Engineer: How does a nanobody hold on to a site made largely of nonpolar strand residues and exposed backbone, with charged groups nearby that are already well served by water? The target is a hydrogenase expression/formation protein from Sulfolobaceae.

Its sequence is: MCWAVPAKVISIDSDVMATVDLGGNTFKKVAIGVENLNKGDYVMVHAGVIIAKLSKEEVIENIKFIADQIRETAEIEGEDPDKAVNEYMSIMSGVLKELEGESNGR

The starting nanobody is: QWQLVESGGGLVQAGGSLRLSCTASGFTGPIVLNGWYRQTAGNEREWVAFINTRGGTAYADSVEGRFTISRDNAKNTVYLQMNSLKPEDTAVYYCAALVKDPGVYGLQDYWGQGTPVTVSS

Backbone model:
Amino acid sequence: MCWAVPAKVISIDSDVMATVDLGGNTFKKVAIGVENLNKGDYVMVHAGVIIAKLSKEEVIENIKFIADQIRETAEIEGEDPDKAVNEYMSIMSGVLKELEGESNGR
Amino acid sequence: QWQLVESGGGLVQAGGSLRLSCTASGFTGPIVLNGWYRQTAGNEREWVAFINTRGGTAYADSVEGRFTISRDNAKNTVYLQMNSLKPEDTAVYYCAALVKDPGVYGLQDYWGQGTPVTVSS
């Protein structure tokens, strides 16, 4: 089963499609499955579709959940779990810094 | 019990046409987006086409101009008209529905069992 992943809306391209950043400027065209989508919204993407809008707290929670799954998978496969998690967290670092600054009222 | 019933697959010569159908029933919430995906052996499913409730459509670059997605609301059926078929279009084609289920946060995805399409050269 593919994980649903958090993303940021970069543009609304049509009534049906948007472009999102999956982190680290990894841009993808995805279908719009939700109402009232705006540029800059944080969203959940699954199977190439925006399936939900996310609060700032939900984005952070989902990034942490995905990192935990990456660690667990690396441990099972006999790979370096810290390296795997650090690569993911590096990709998501800009998103996390932005959200934590906003969460602190800065 | 929800169902997505696909039909219309088969063997066709390059340059030919097929029309896939997907009939939905038994969903407790509205379908807000229908799609077609396809999968070849050893690869992930790839998106082919979407249609929303307002009739807006979108296509993958590899099929745009050759494939048309449409919907007959009276029959609750989505179609994929595939024209000018190429051997590269050989895949199992999956119908998908994105549904706003009552009491569930966000959309839930539902998938048909898939219908094989083989395009011979």

Analyst: The structures and binding effects here all come from calculation, not experiment. Numbering is sequential along each chain and follows no antibody scheme.

Engineer: What does L107A, in the binder's CDR3, do?

Analyst: Predicted affinity rises, and this mutant becomes the working design. Leucine rests against target G33 and I51. Alanine gives up that packing but keeps the backbone-to-backbone hydrogen bond with I51, while binder L98 shifts from target V49 to G33. The smaller side chain may let the loop settle more comfortably.

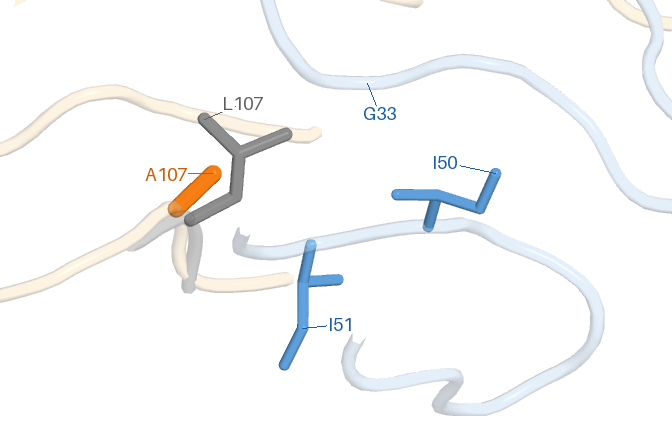
L107A near target G33, I50 and I51, with the old side chain gray, the new one orange and target residues blue. Here and below, any dashes link polar atoms that lie close in one sampled model; the description keeps to bonds found in a majority of the models.

Engineer: And N52Y, in CDR2?

Analyst: It is strongly disfavored by the calculation. Asparagine hydrogen-bonds to both the backbone and the side chain of target D15, whereas the tyrosine mutant has no reliable bound arrangement. A large ring probably cannot reproduce that close polar fit.

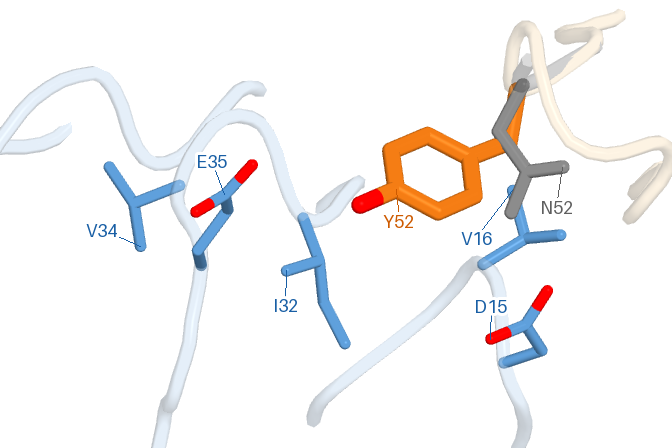
N52Y laid onto the earlier pose, near target D15, V16 and I32.

Engineer: How does Y105R fare in CDR3?

Analyst: It is computed to be favorable and joins L107A in the working design. Tyrosine lies against target A52 and hydrogen-bonds to E58 and the K53 backbone. Arginine loses the packing, keeps the backbone bond and forms a salt bridge with E58. The charge pairing appears to be worth more than the ring.

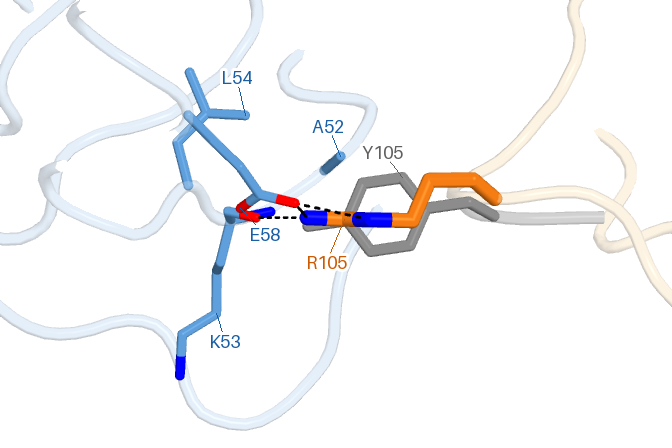
Y105R beside target A52, K53, L54 and E58.

Engineer: What about its neighbor, G106I?

Analyst: Predicted affinity hardly moves, so glycine stays. It only grazes target I51 and A52, while isoleucine packs against both and reaches M44. The contacts do not explain why the extra packing brings no gain.

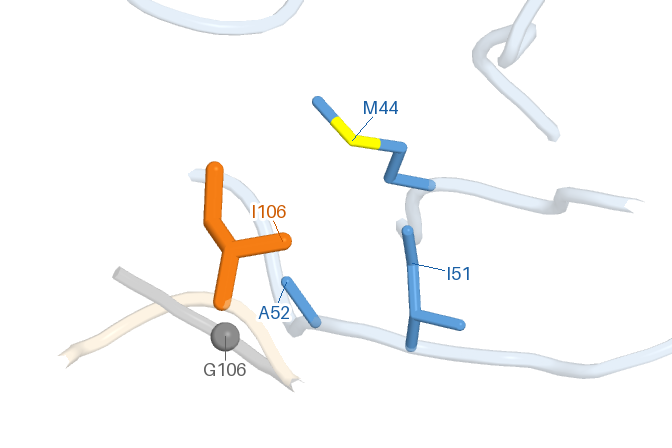
G106I with target M44, I51 and A52.

Engineer: What happens with F50Y, in CDR2?

Analyst: By the model, this mutant is far less likely to bind. In the working design, phenylalanine sits on a nonpolar patch formed by target M17, A31 and V49. With tyrosine, no dependable complex emerges. The added hydroxyl may crowd the patch or be buried without a partner.

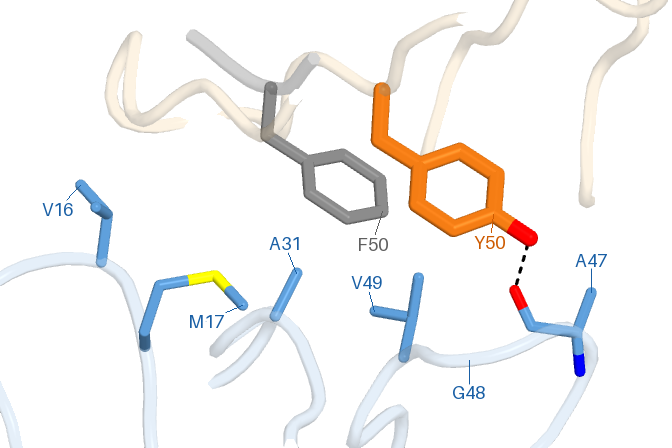
F50Y among target M17, A31, G48 and V49.

Engineer: Suppose CDR3 takes R105D.

Analyst: Predicted affinity falls steeply. Arginine reaches target E58 and the K53 backbone, but the aspartate mutant cannot be placed with confidence. A short, negative side chain would plausibly miss the backbone and repel the glutamate.

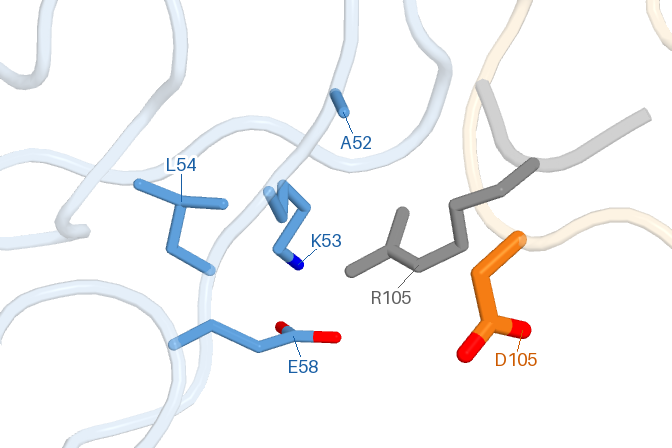
R105D beside target A52, K53, L54 and E58.

Engineer: And V32Q, in CDR1?

Analyst: The calculation is essentially indifferent, and valine is kept. Either residue merely brushes target G33, which suggests that this position contributes little to the interface.

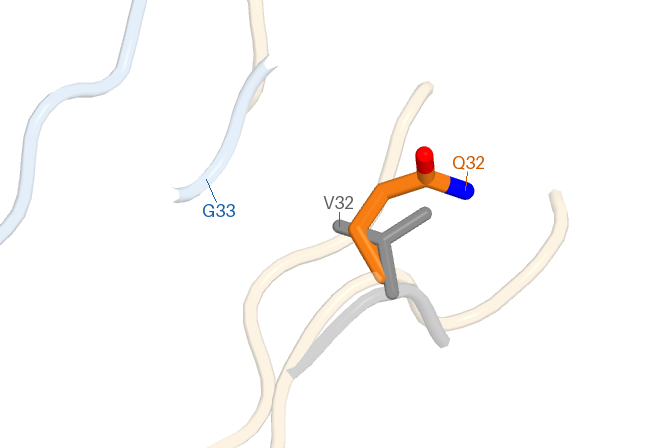
V32Q next to target G33.

Engineer: What does R54K do in CDR2?

Analyst: Predicted affinity stays about level, so arginine remains. Its salt bridge to target D15 disappears, lysine finds no lasting contact, and binder N52 loses its bond to the D15 side chain. Those interactions seem to add little, perhaps because water competes for them.

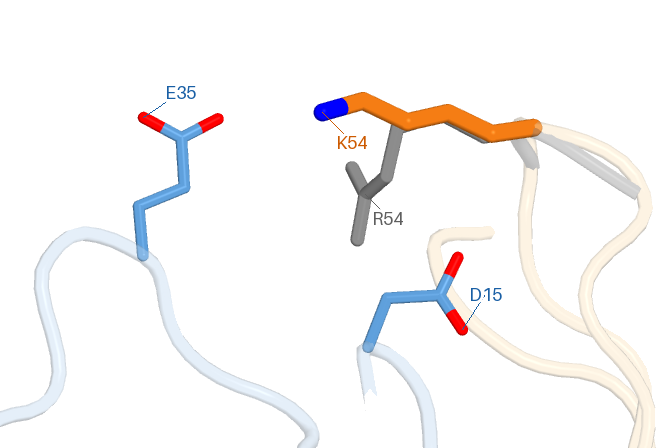
R54K with target D15 and E35.

Engineer: How about D109G, in CDR3?

Analyst: It is computed to be roughly neutral and is not carried forward. Aspartate hydrogen-bonds to target H46, while glycine has no persistent partner. Elsewhere, binder E44 gains a hydrogen bond to the target M1 backbone, binder W47 meets target K29, and binder F50 leaves target M17. Either these shifts compensate or the original bond is worth little.

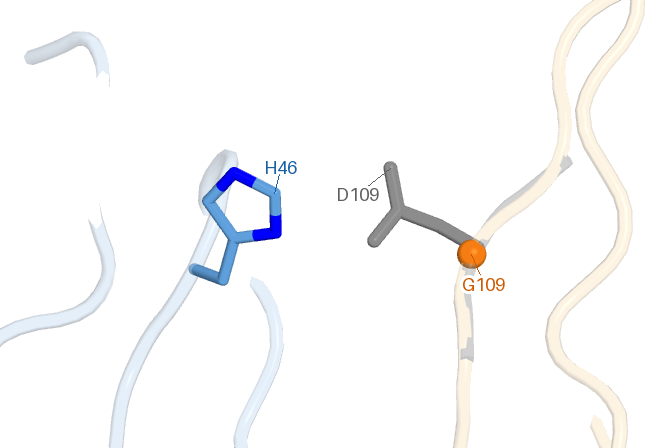
D109G next to target H46.

Engineer: What comes of L33N, in CDR1?

Analyst: The calculation disfavors it heavily. Leucine makes a nonpolar contact with target V49, and the asparagine mutant has no trustworthy pose. Since the two side chains are broadly similar in size, polarity is the likely problem: an amide gives up water here and gets no hydrogen bond back from a valine side chain.

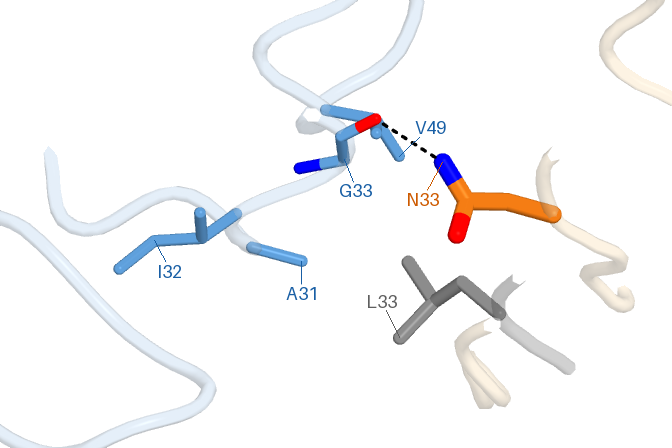
L33N near target A31, I32, G33 and V49.

Engineer: Back in CDR2, what about N52R?

Analyst: Predicted affinity drops sharply. Asparagine's hydrogen bonds to target D15 give way to an uncertain arrangement. Arginine could in principle pair with aspartate, but it is probably too long for this spot.

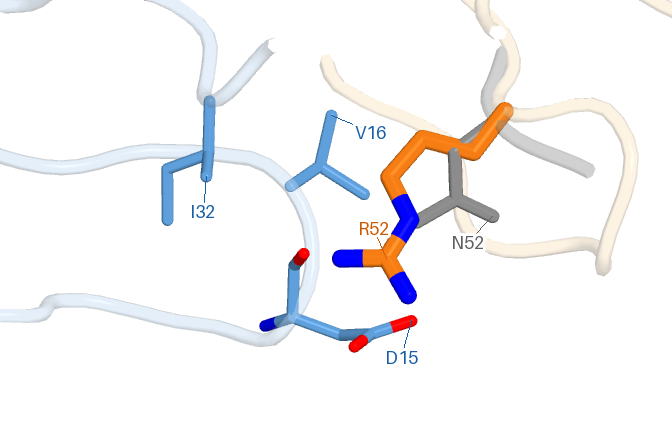
N52R laid onto the earlier pose, near target D15, V16 and I32.

Engineer: And A107G, in CDR3?

Analyst: Binding becomes much less likely, by the model. Alanine bonds through its backbone to target I51. Glycine has the same backbone groups, yet yields no convincing complex, perhaps because its flexibility loosens the pairing. Alanine seems to balance leucine's bulk against glycine's freedom.

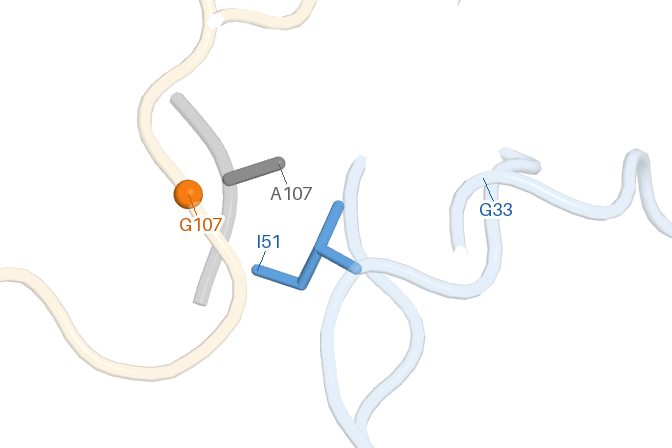
A107G with target G33 and I51.

Engineer: How does F50R, in CDR2, come out?

Analyst: It is computed to be unfavorable. The nanobody adopts a different pose: in place of phenylalanine's contacts with target M17, A31 and V49, arginine lies against target W3 and F65 and hydrogen-bonds to the M1 backbone. The move suggests that the original patch accommodates a charge poorly.

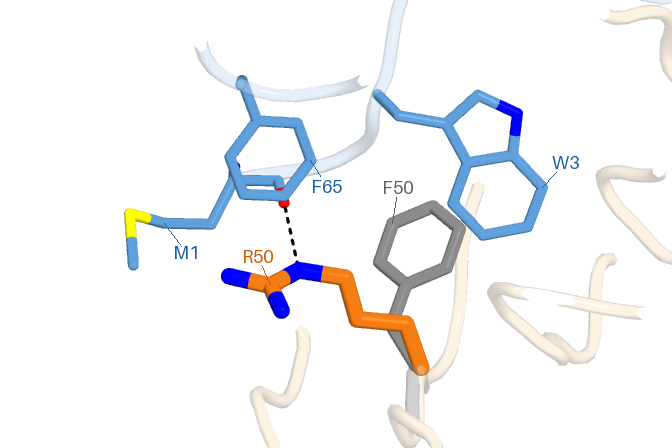
F50R with the old binder laid onto the new pose, near target M1, W3 and F65.

Engineer: What about N52F, in the same loop?

Analyst: There is a large fall in predicted affinity. The ring packs against target V16 and A31 but cannot make asparagine's hydrogen bonds to D15. Binder V32 gains contact with target G33, yet binder L33, F50 and R54 lose target V49, M17 and D15, respectively. Making room for bulk here appears to disturb the surrounding interface.

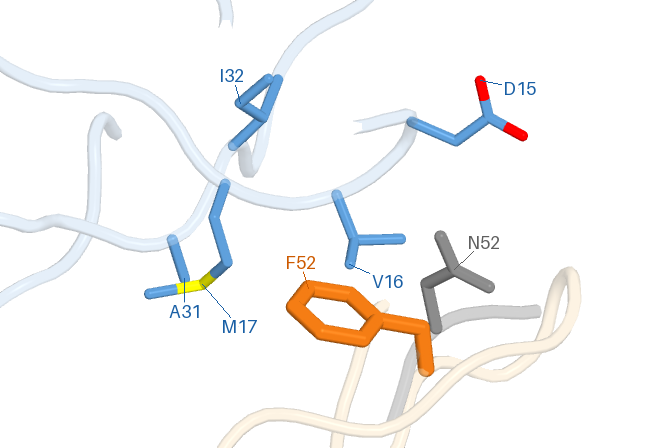
N52F among target D15, V16, M17, A31 and I32.

Engineer: And F50H, also in CDR2?

Analyst: This mutation is strongly disfavored by the calculation, with no well-defined complex. Histidine keeps an aromatic ring, but a smaller and more polar one, which is probably a poor substitute for phenylalanine against target M17, A31 and V49.

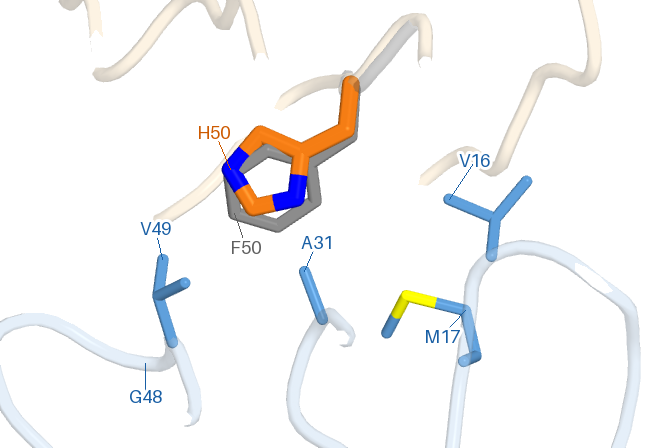
F50H laid onto the earlier pose, near target M17, A31 and V49.

Engineer: What does L33F do in CDR1?

Analyst: Predicted affinity falls a long way. Leucine fits against target V49, while the phenylalanine mutant has no reliable placement. Being nonpolar is apparently insufficient, and size or shape may matter too.

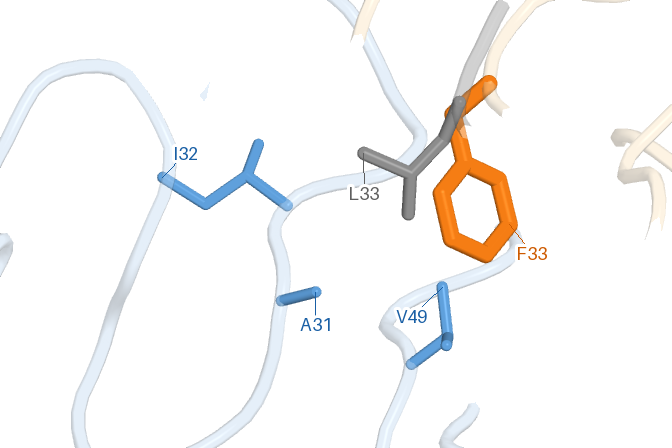
L33F near target A31, I32 and V49.

Engineer: And L33Y at the same position?

Analyst: It is computed to be highly unfavorable. Again, no credible arrangement replaces the one with leucine on target V49. Tyrosine combines a bulky ring with a polar group, the two features that the other mutants here suggest are unwelcome.

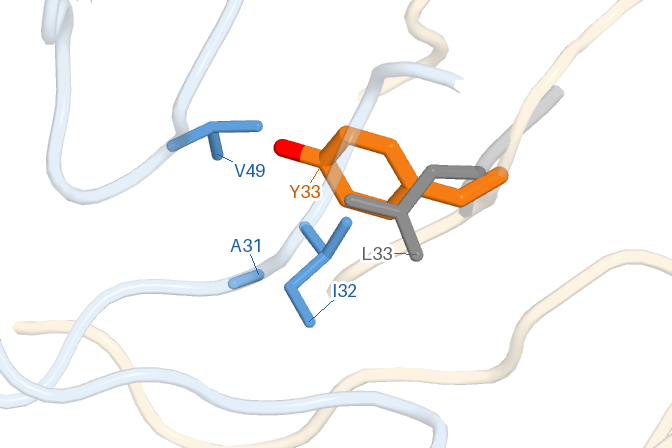
L33Y laid onto the earlier pose, near target A31, I32 and V49.

Engineer: How does R105V fare in CDR3?

Analyst: The model makes it less likely to bind. Valine holds no stable contact, so the salt bridge to target E58 and the hydrogen bond to the K53 backbone both go. The penalty is milder than with aspartate, consistent with losing an attraction without adding a repulsion.

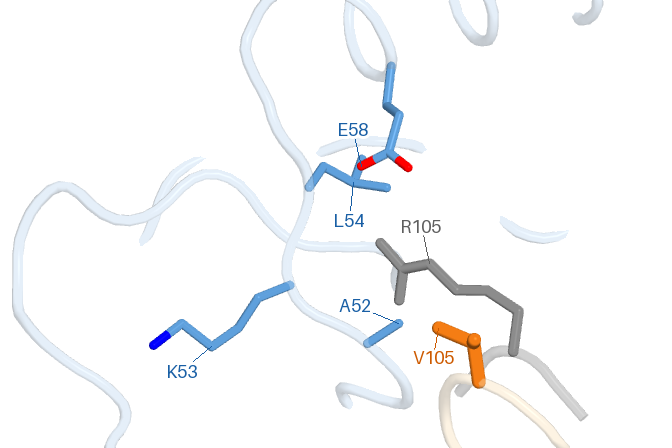
R105V beside target A52, K53, L54 and E58.

Engineer: What about D109L, in the same loop?

Analyst: The calculation favors it, and it enters the working design. Leucine packs against target H46 where aspartate makes a hydrogen bond, although binder F50 loses touch with target M17. Given the neutral result with glycine, the gain probably comes from covering the histidine ring more than from removing the charge.

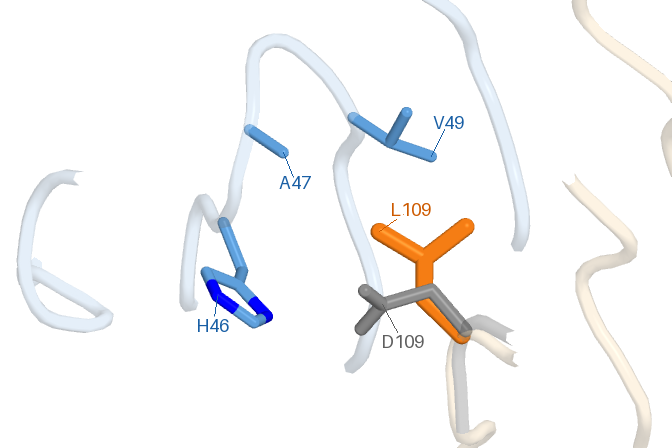
D109L with target H46, A47 and V49.

Engineer: Which design comes out best overall?

Analyst: Y105R+A107 with leucine at 109, or relative to the start, Y105R+L107A+D109L. Its predicted affinity is far above that of the starting nanobody, and its interface is modelled with confidence.

Its sequence is: QWQLVESGGGLVQAGGSLRLSCTASGFTGPIVLNGWYRQTAGNEREWVAFINTRGGTAYADSVEGRFTISRDNAKNTVYLQMNSLKPEDTAVYYCAALVKDPGVRGAQLYWGQGTPVTVSS

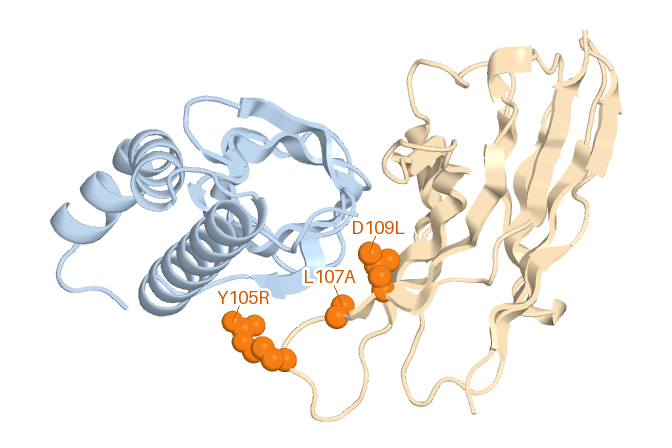
The whole final complex, with the target pale blue, the binder pale orange and the side chains that differ from the start as orange spheres.

Engineer: So what does this target want from a binder?

Analyst: The predictions favor a closely fitted nonpolar center, with binder L33 on target V49 and binder F50 on target A31 and V49. Beside it, the binder's compact N52 hydrogen-bonds to the target D15 backbone. Binder Y37 and W111 also meet target A47, and binder W47 and A58 meet target M17, though no mutant tests those positions.

In CDR3, the predictions favor a long, positive side chain at 105 to reach target E58, alanine at 107 where the backbone pairs with target I51, and leucine at 109 against target H46. Binder positions 32, 54 and 106 each tolerate the one alternative tried. The things to avoid, by the model, are rings or polar groups at 33, polarity or charge at 50, bulk at 52, a short or acidic side chain at 105, and glycine at 107.